# Minibinder design on a DUF2478 protein

The surface covered by the binder was made mostly of loops, where exposed lysines and arginines lay alongside hydrophobic side chains, with helices and a strand at the margins. It belonged to a DUF2478 domain-containing protein from Alphaproteobacteria, possibly a single domain of that protein. All structures and all shifts in binding described here were computed, and none was checked by measurement.

Target sequence: MTLAYITLKGRGRTDAFIAKAAHALMRDGLRLCGTVRAAAPAPAGHPCDMDLRILPDGPDYRISQSLGPGARGCRLDSGVIEAIASDVETRLDRTDLLIVNKFGKLEAQGRGLCPAMTQALDADIPVLVGVNAMNLDDFLEFSDGMATSLPPSLDTLRTWARQTSAKARAGLPMPS

Starting binder, 64 residues: GLSEEERERLRKERFDELYEIYERFRAELDKLEKEDEEKYRELEREFIRFLRENPDFNDAVNPY

Predicted complex (target, then binder):
């Protein structure tokens, strides 16, 4: 079981790095599954509009809902997150690396992408997770001491991803 | 007790107060991100405490 996480300071920095990393890893030939933040259209969007892309090629989903005209907050559409999680789960059997852009509030409750992450780990598919400071304690509890912190370096991440993906493939049983 | 209309008004007033504090945290964290790692981490811990002490507000502004 191989689980790594990345935490960057600053708003949106972890999501931006994870999306950049996913793009680089796919260019390296890895078969990815999971989620990255997609760029919301600007300047027309609400400040907390949030879109996710299912790797490798979409589809993209709006995961936020407006609280109404003039509202300064928004809410998460948990039904969309459940649909994304189900889609990700159906893709794991041909996956070299699962990327989960954020261990967020649903994951802190054991929901959202947690079943996909657990299934991937059980299948020896490496998992890379974005974790912000707010959710770090919950993530460390979820990982039960198994997680490795990675520096925010594309070269280090690419080396890690290739090493862990090769180990997973080498460990697969021979087809009968 | 308070009417539902009065409860809604008080919730909005409280949300607006919290939002001003939240925006001040966000602005200062953005400034410190480029200037001082130690001060950033100190303020970040205070910000996380503020959000944890106000969970309904946190859910509205950080739904994900």
């Amino acid at each position: 079981m191989t689980l790594a996480y990345i935490t960057l300071k600053g708003r949106g920095r972890t999501d931006a790095f994870i999306a950049k990393a996913a793009h680089a890893l796919m260019r390296d030939g890895l078969r990815l599954c999971g989620t990255v933040r997609a760029a919301a259209p600007a300047p027309a969007g609400h400040p907390c509009d949030m879109d996710l892309r299912i790797l490798p090629d979409g589809p993209d989903y709006r995961i936020s809902q407006s609280l109404g005209p003039g509202a300064r907050g928004c809410r998460l559409d948990s039904g969309v997150i459940e649909a994304i999680a189900s889609d990700v789960e159906t893709r794991l059997d041909r996956t070299d690396l699962l990327i989960v852009n954020k261990f967020g509030k649903l994951e802190a409750q054991g929901r959202g992408l947690c079943p996909a992450m657990t299934q991937a780990l059980d299948a020896d598919i490496p998992v890379l997770v974005g974790v912000n400071a707010m959710n770090l304690d919950d993530f460390l509890e979820f990982s039960d001491g198994m997680a490795t912190s990675l520096p925010p370096s594309l070269d280090t991440l690419r080396t890690w991803a290739r090493q862990t993906s090769a180990k997973a493939r080498a460990g697969l049983p021979m087809p009968s | 007790g308070l009417s539902e209309e009065e409860r809604e008004r008080l919730r909005k007033e409280r949300f607006d107060e919290l939002y001003e504090i939240y925006e001040r945290f966000r602005a200062e964290l953005d400034k410190l991100e480029k200037e001082d790692e130690e001060k950033y981490r100190e303020l970040e811990r205070e910000f996380i405490r503020f959000l944890r002490e106000n969970p309904d507000f946190n859910d509205a502004v950080n739904p994900y």

The binder had three helices and a short C-terminal tail. Helix 1 faced the target's R11 and R72, helix 2 ran past its K9, A133 and M134, and helix 3 and the tail met its C74, L76 and K105. Each mutant was made from, and compared with, the working design, meaning the strongest by prediction up to that point.

## Helix 3 and the end of helix 1

The first mutant was D59W, at a helix 3 aspartate that only grazed the target's C74 and K105. The result was a predicted loss. Tryptophan lay against K105, but that contact probably did not repay the removal of a negative charge near the lysine.

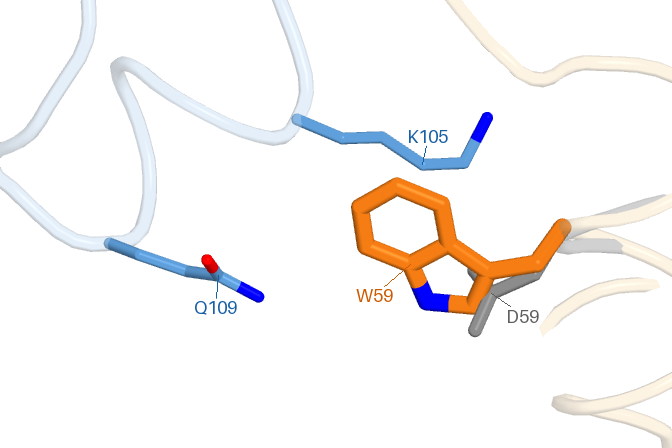
The D59W change near target K105 and Q109, with the old side chain in gray, the new one in orange and target residues in blue. Each close-up shows one of several predicted models, with close polar atoms joined by dashes; the text counts only contacts that most of the models share.

E33R reversed the charge of a helix 1 glutamate that touched the target's K9 and G10, hydrogen-bonded to K9 through its backbone and formed a salt bridge with R13. The change was computed to be neutral and was not kept. Arginine retained the backbone bond but brought like charge close to R13, and binder D30 lost its salt bridge to target R11. Those ion pairs apparently contributed little.

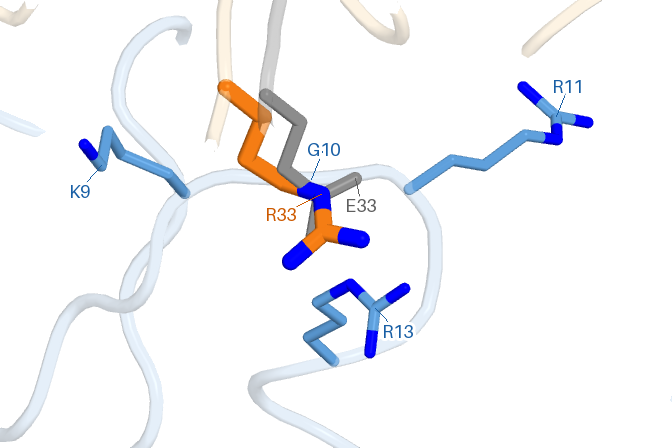
E33R beside target K9, G10, R11 and R13.

## The C-terminal tail

Y64H replaced the terminal tyrosine, which sat among the target's M50, L52, I63, L76 and K102, hydrogen-bonded to N101 and paired its backbone with that of K105. The change was predicted to stabilize the complex and entered the working design. Histidine kept the backbone pairing and most of the pocket contacts, though not those with M50 and N101. Its smaller ring may have fitted this pocket more easily.

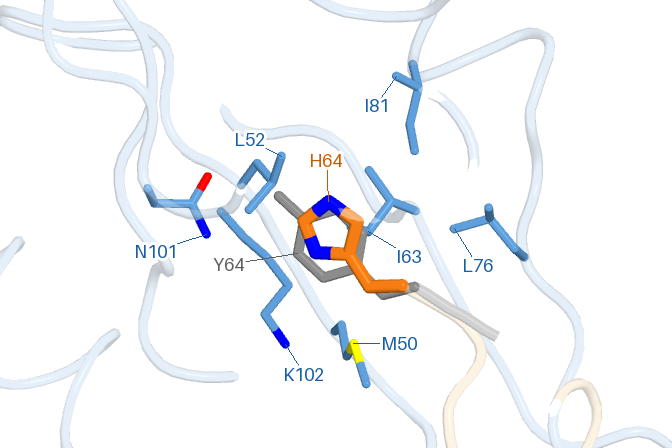
Y64H among target M50, L52, I63, L76, I81, N101 and K102.

Next door, P63Y removed a proline that rested on the target's M50, S64, C74 and L76. This mutant was inferior by the score. Tyrosine left that patch and merely brushed target M134, while binder H64 lost touch with target L52 and I63. The compact, rigid proline probably both filled its own site and positioned the histidine.

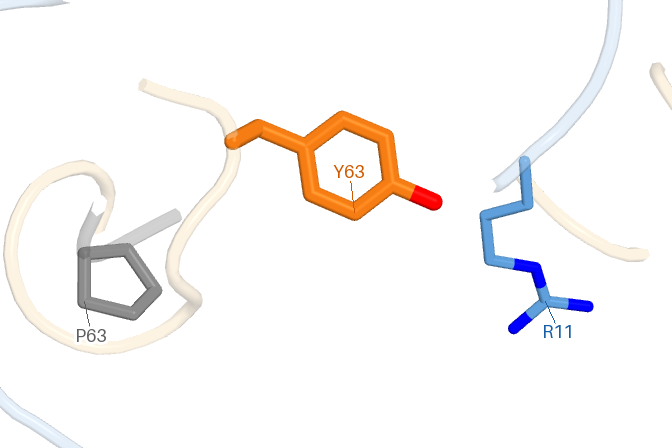
P63Y with target R11, the earlier binder overlaid on the new pose.

N62E changed a tail asparagine whose backbone hydrogen-bonded to the target's K105. It gave a predicted gain and was carried forward. Glutamate kept that bond, and binder N58 began bonding to K105 through both backbone and side chain. No salt bridge to E62 appeared, so any benefit from its charge was probably a longer-range attraction to this basic surface.

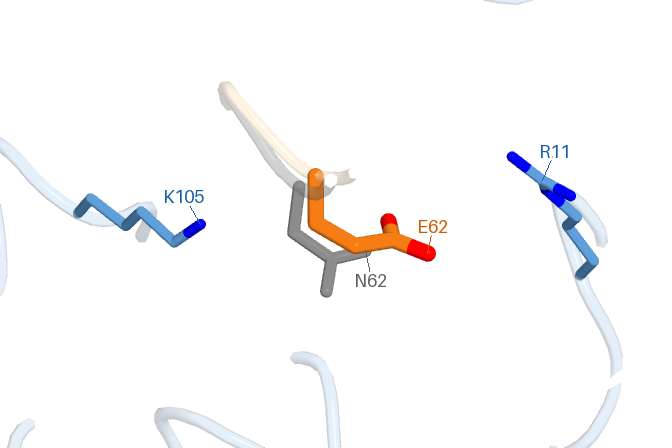
N62E near target R11 and K105.

## Helix 1 and the target's arginines

In R26Q, the residue replaced was a binder arginine lying against the target's R11, like charge beside like. Predicted binding was essentially unchanged, and the working design stayed as it was. Glutamine held the contact without the charge, which suggested that the repulsion had cost little.

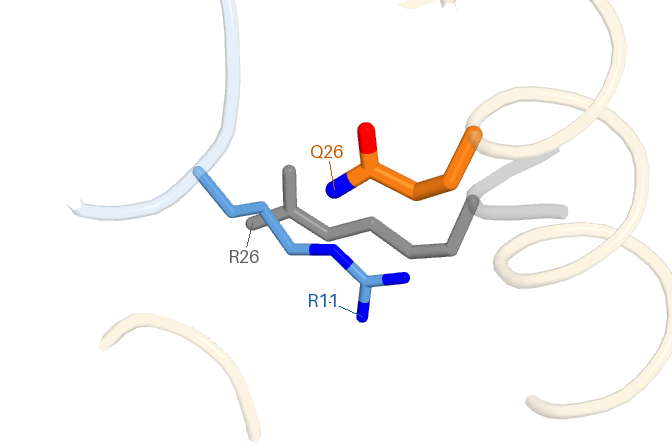
R26Q beside target R11.

F15Y added a hydroxyl to a phenylalanine in only faint contact with the target's R72 and G73. The mutant was level by the score and was set aside. Tyrosine hydrogen-bonded to the backbone of R72, but such a bond may only have replaced one with water.

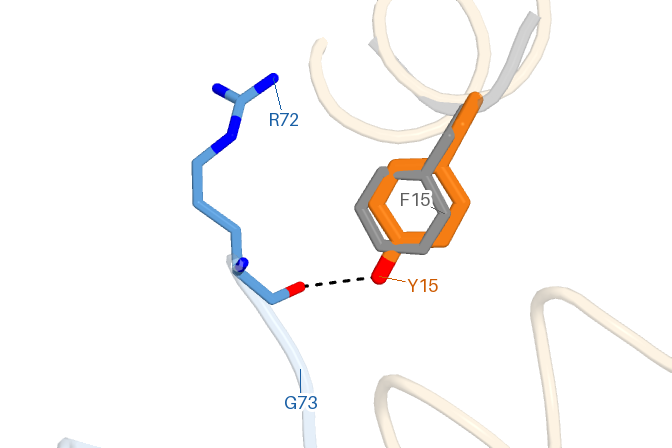
F15Y next to target R72 and G73.

## The tail, helix 3 and the M134 patch

H64Y restored the original terminal residue, now with E62 present. The histidine here touched the target's M50, L52, I63, L76 and K102 and paired with the K105 backbone. The reversal was computed to be unfavorable. Tyrosine kept all those contacts and regained the hydrogen bond to target N101, so the contacts did not explain the result. It did agree with the earlier preference for the smaller ring.

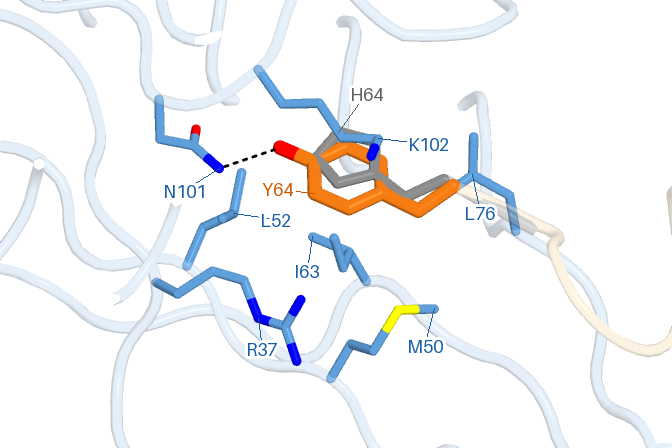
H64Y among target R37, M50, L52, I63, L76, N101 and K102.

On helix 2, I48R replaced an isoleucine seated on the target's A133 and M134. It was predicted to diminish binding. Arginine still reached M134, but both it and binder E44 lost contact with A133. A long, charged side chain probably covered this small hydrophobic patch less well than a branched aliphatic one.

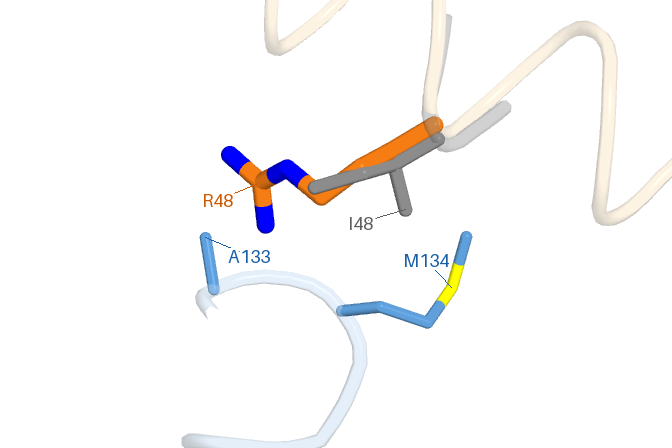
I48R at target A133 and M134.

E62R reversed the charge of the tail glutamate whose backbone bonded to the target's K105. A large predicted loss followed. Arginine lay against target M134 instead, the backbone bond disappeared, and binder N58 lost its side-chain bond to K105. Glutamate, asparagine and arginine thus ranked in order of charge, as expected if the nearby lysine favored an acid and repelled a base.

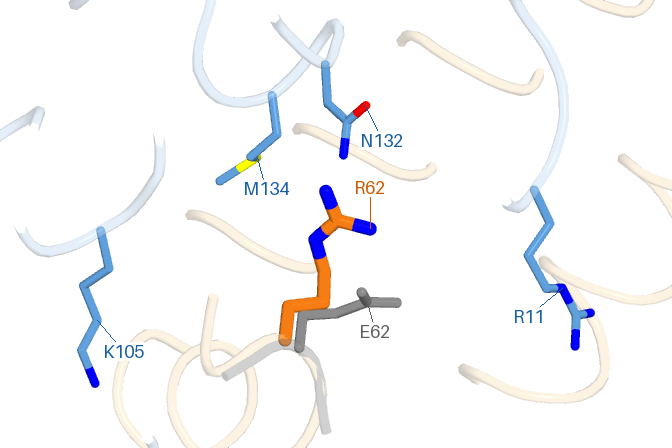
E62R with target R11, K105, N132 and M134.

One mutant combined D59Q, A60G and P63T. Binder D59 then formed a salt bridge with target K105, A60 paired its backbone with target C74, and P63 rested on target C48, M50, C74, R75 and L76. The combination was predicted to destabilize the complex severely. Glycine kept the backbone pairing, but glutamine made only glancing contacts, and threonine left the proline's patch to bond through its backbone to target N132. Binder E62 also lost its bond to K105. The tail had apparently shifted, as with P63Y, although no single change could be blamed.

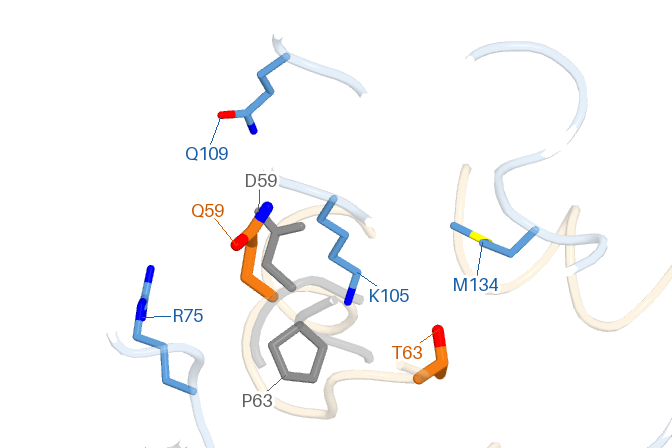
P63T and D59Q with target R75, K105, Q109 and M134, the earlier binder overlaid on the new pose.

A60L enlarged the alanine whose backbone paired with the target's C74. It was predicted to leave binding about the same and was not adopted. Leucine preserved the pairing and added contact with target R75. The position seemed to work mainly through its main chain, with room for a larger side chain but little reward.

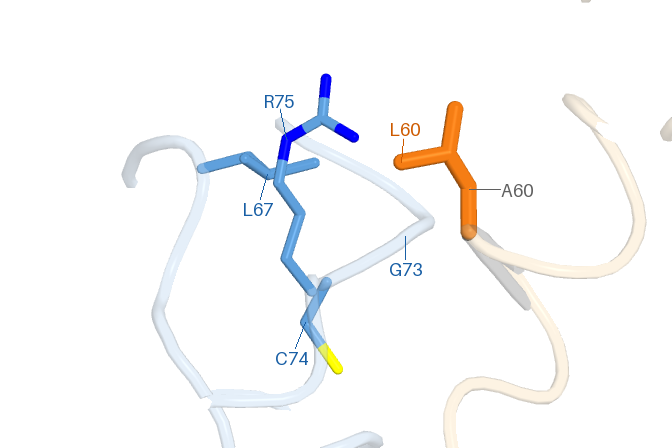
A60L near target L67, G73, C74 and R75.

## Helix 1 along the R72 loop and R11

E8Q, K12N and R26Q were made together. Binder E8 and K12 had no lasting target contact, while R26 lay against the target's R11. The set was predicted to boost binding, and all three changes joined the working design.

Q8 now touched target A71, and N12 lay against target R72 while hydrogen-bonding to the backbone of G70 and R72. Binder F15 settled onto R72 and G73, and binder E23 formed a salt bridge with R11, which Q26 still touched. A short, neutral amide plausibly suited the exposed loop backbone better than a lysine near an arginine. Since R26Q alone had been neutral, the other two changes were the likelier source of the gain, but their shares were not separated.

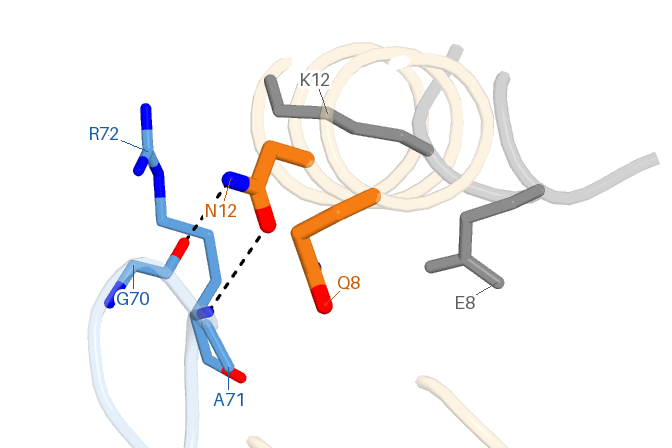
K12N and E8Q along target G70, A71 and R72.

Another mutant carried D16E, E23Y and I48F. Binder D16 and E23 had formed salt bridges with the target's R72 and R11 respectively, and I48 had covered its A133 and M134. This design was far inferior by the score. E16 kept its salt bridge and F48 touched the same patch, but Y23 found no stable partner, and binder N12 and F15 both lost their hold on R72. The missing ion pair and the disturbed loop contacts may both have mattered; the three changes could not be disentangled.

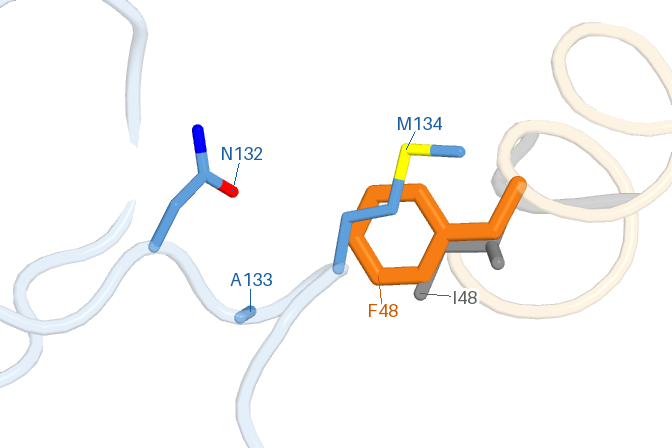
I48F beside target N132, A133 and M134.

E23D shortened the binder glutamate that paired with the target's R11. The change was computed to be unfavorable. Aspartate made no sustained contact, and a new hydrogen bond from binder Y22 to R11 evidently did not compensate. Binder F15 also slipped off target R72 and G73. Position 23 seemed to need reach as well as negative charge.

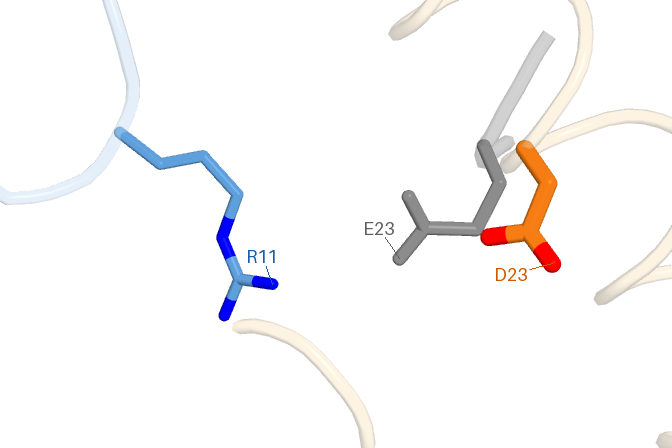
E23D near target R11.

D16F put an aromatic ring in place of the aspartate that formed a salt bridge with the target's R72. It brought a predicted loss. Phenylalanine hardly met the arginine, binder Q8 left target A71, and binder N12 lost its bonds to the loop backbone. The salt bridge had probably helped to hold the loop where these neighbors could reach it.

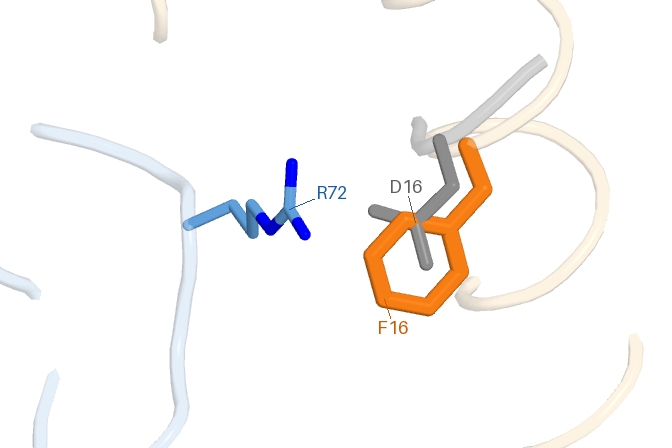
D16F beside target R72.

## Helix 3 beside K105

N58D placed an acid at a binder position that by then only skimmed the target's K105 and M134. It produced no clear predicted gain or loss and was not kept. Aspartate formed a salt bridge with K105, but with binder D59 and E62 already nearby, another acid may have had little to add.

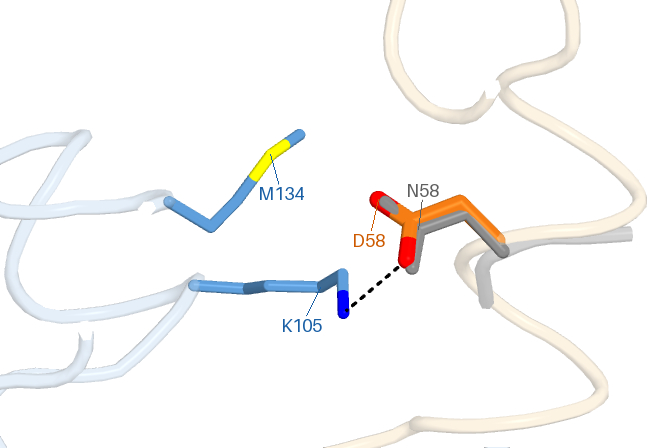
N58D near target K105 and M134.

## The whole interface

The best design overall carried E8Q, K12N, R26Q, N62E and Y64H. It was far superior to the starting binder by the score, and its interface was predicted with confidence.

Final binder: GLSEEERQRLRNERFDELYEIYERFQAELDKLEKEDEEKYRELEREFIRFLRENPDFNDAVEPH

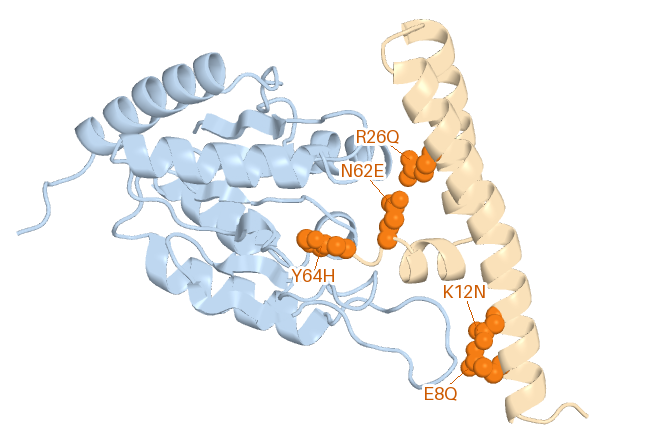
The final complex, with the target in pale blue, the binder in pale orange and the side chains that differ from the start as orange spheres.

The predictions favored a compact tail seated against the target's M50, L52, I63 and L76. That meant proline at binder position 63, histidine over tyrosine at 64, and backbone bonds from positions 62 and 64 to target K105 and from position 60 to target C74. Near K105, glutamate was preferred at binder position 62 and aspartate over tryptophan at 59, while a further acid at 58 made no clear difference.

Along helix 1, they favored D16 opposite the target's R72 and the full length of E23 opposite its R11. The amides Q8 and N12, introduced together with Q26, suited the target's G70–R72 loop. On helix 2, isoleucine at 48 was preferred over arginine for covering target A133 and M134. The tested changes at binder positions 15, 26, 33 and 60 mattered little on their own.

The changes to avoid, by these predictions, were arginine at binder position 62 or 48, replacement of P63, a shorter acid at 23, and bulky aromatics in place of D16 or D59. An added hydrogen bond or salt bridge was not in itself enough to improve predicted binding.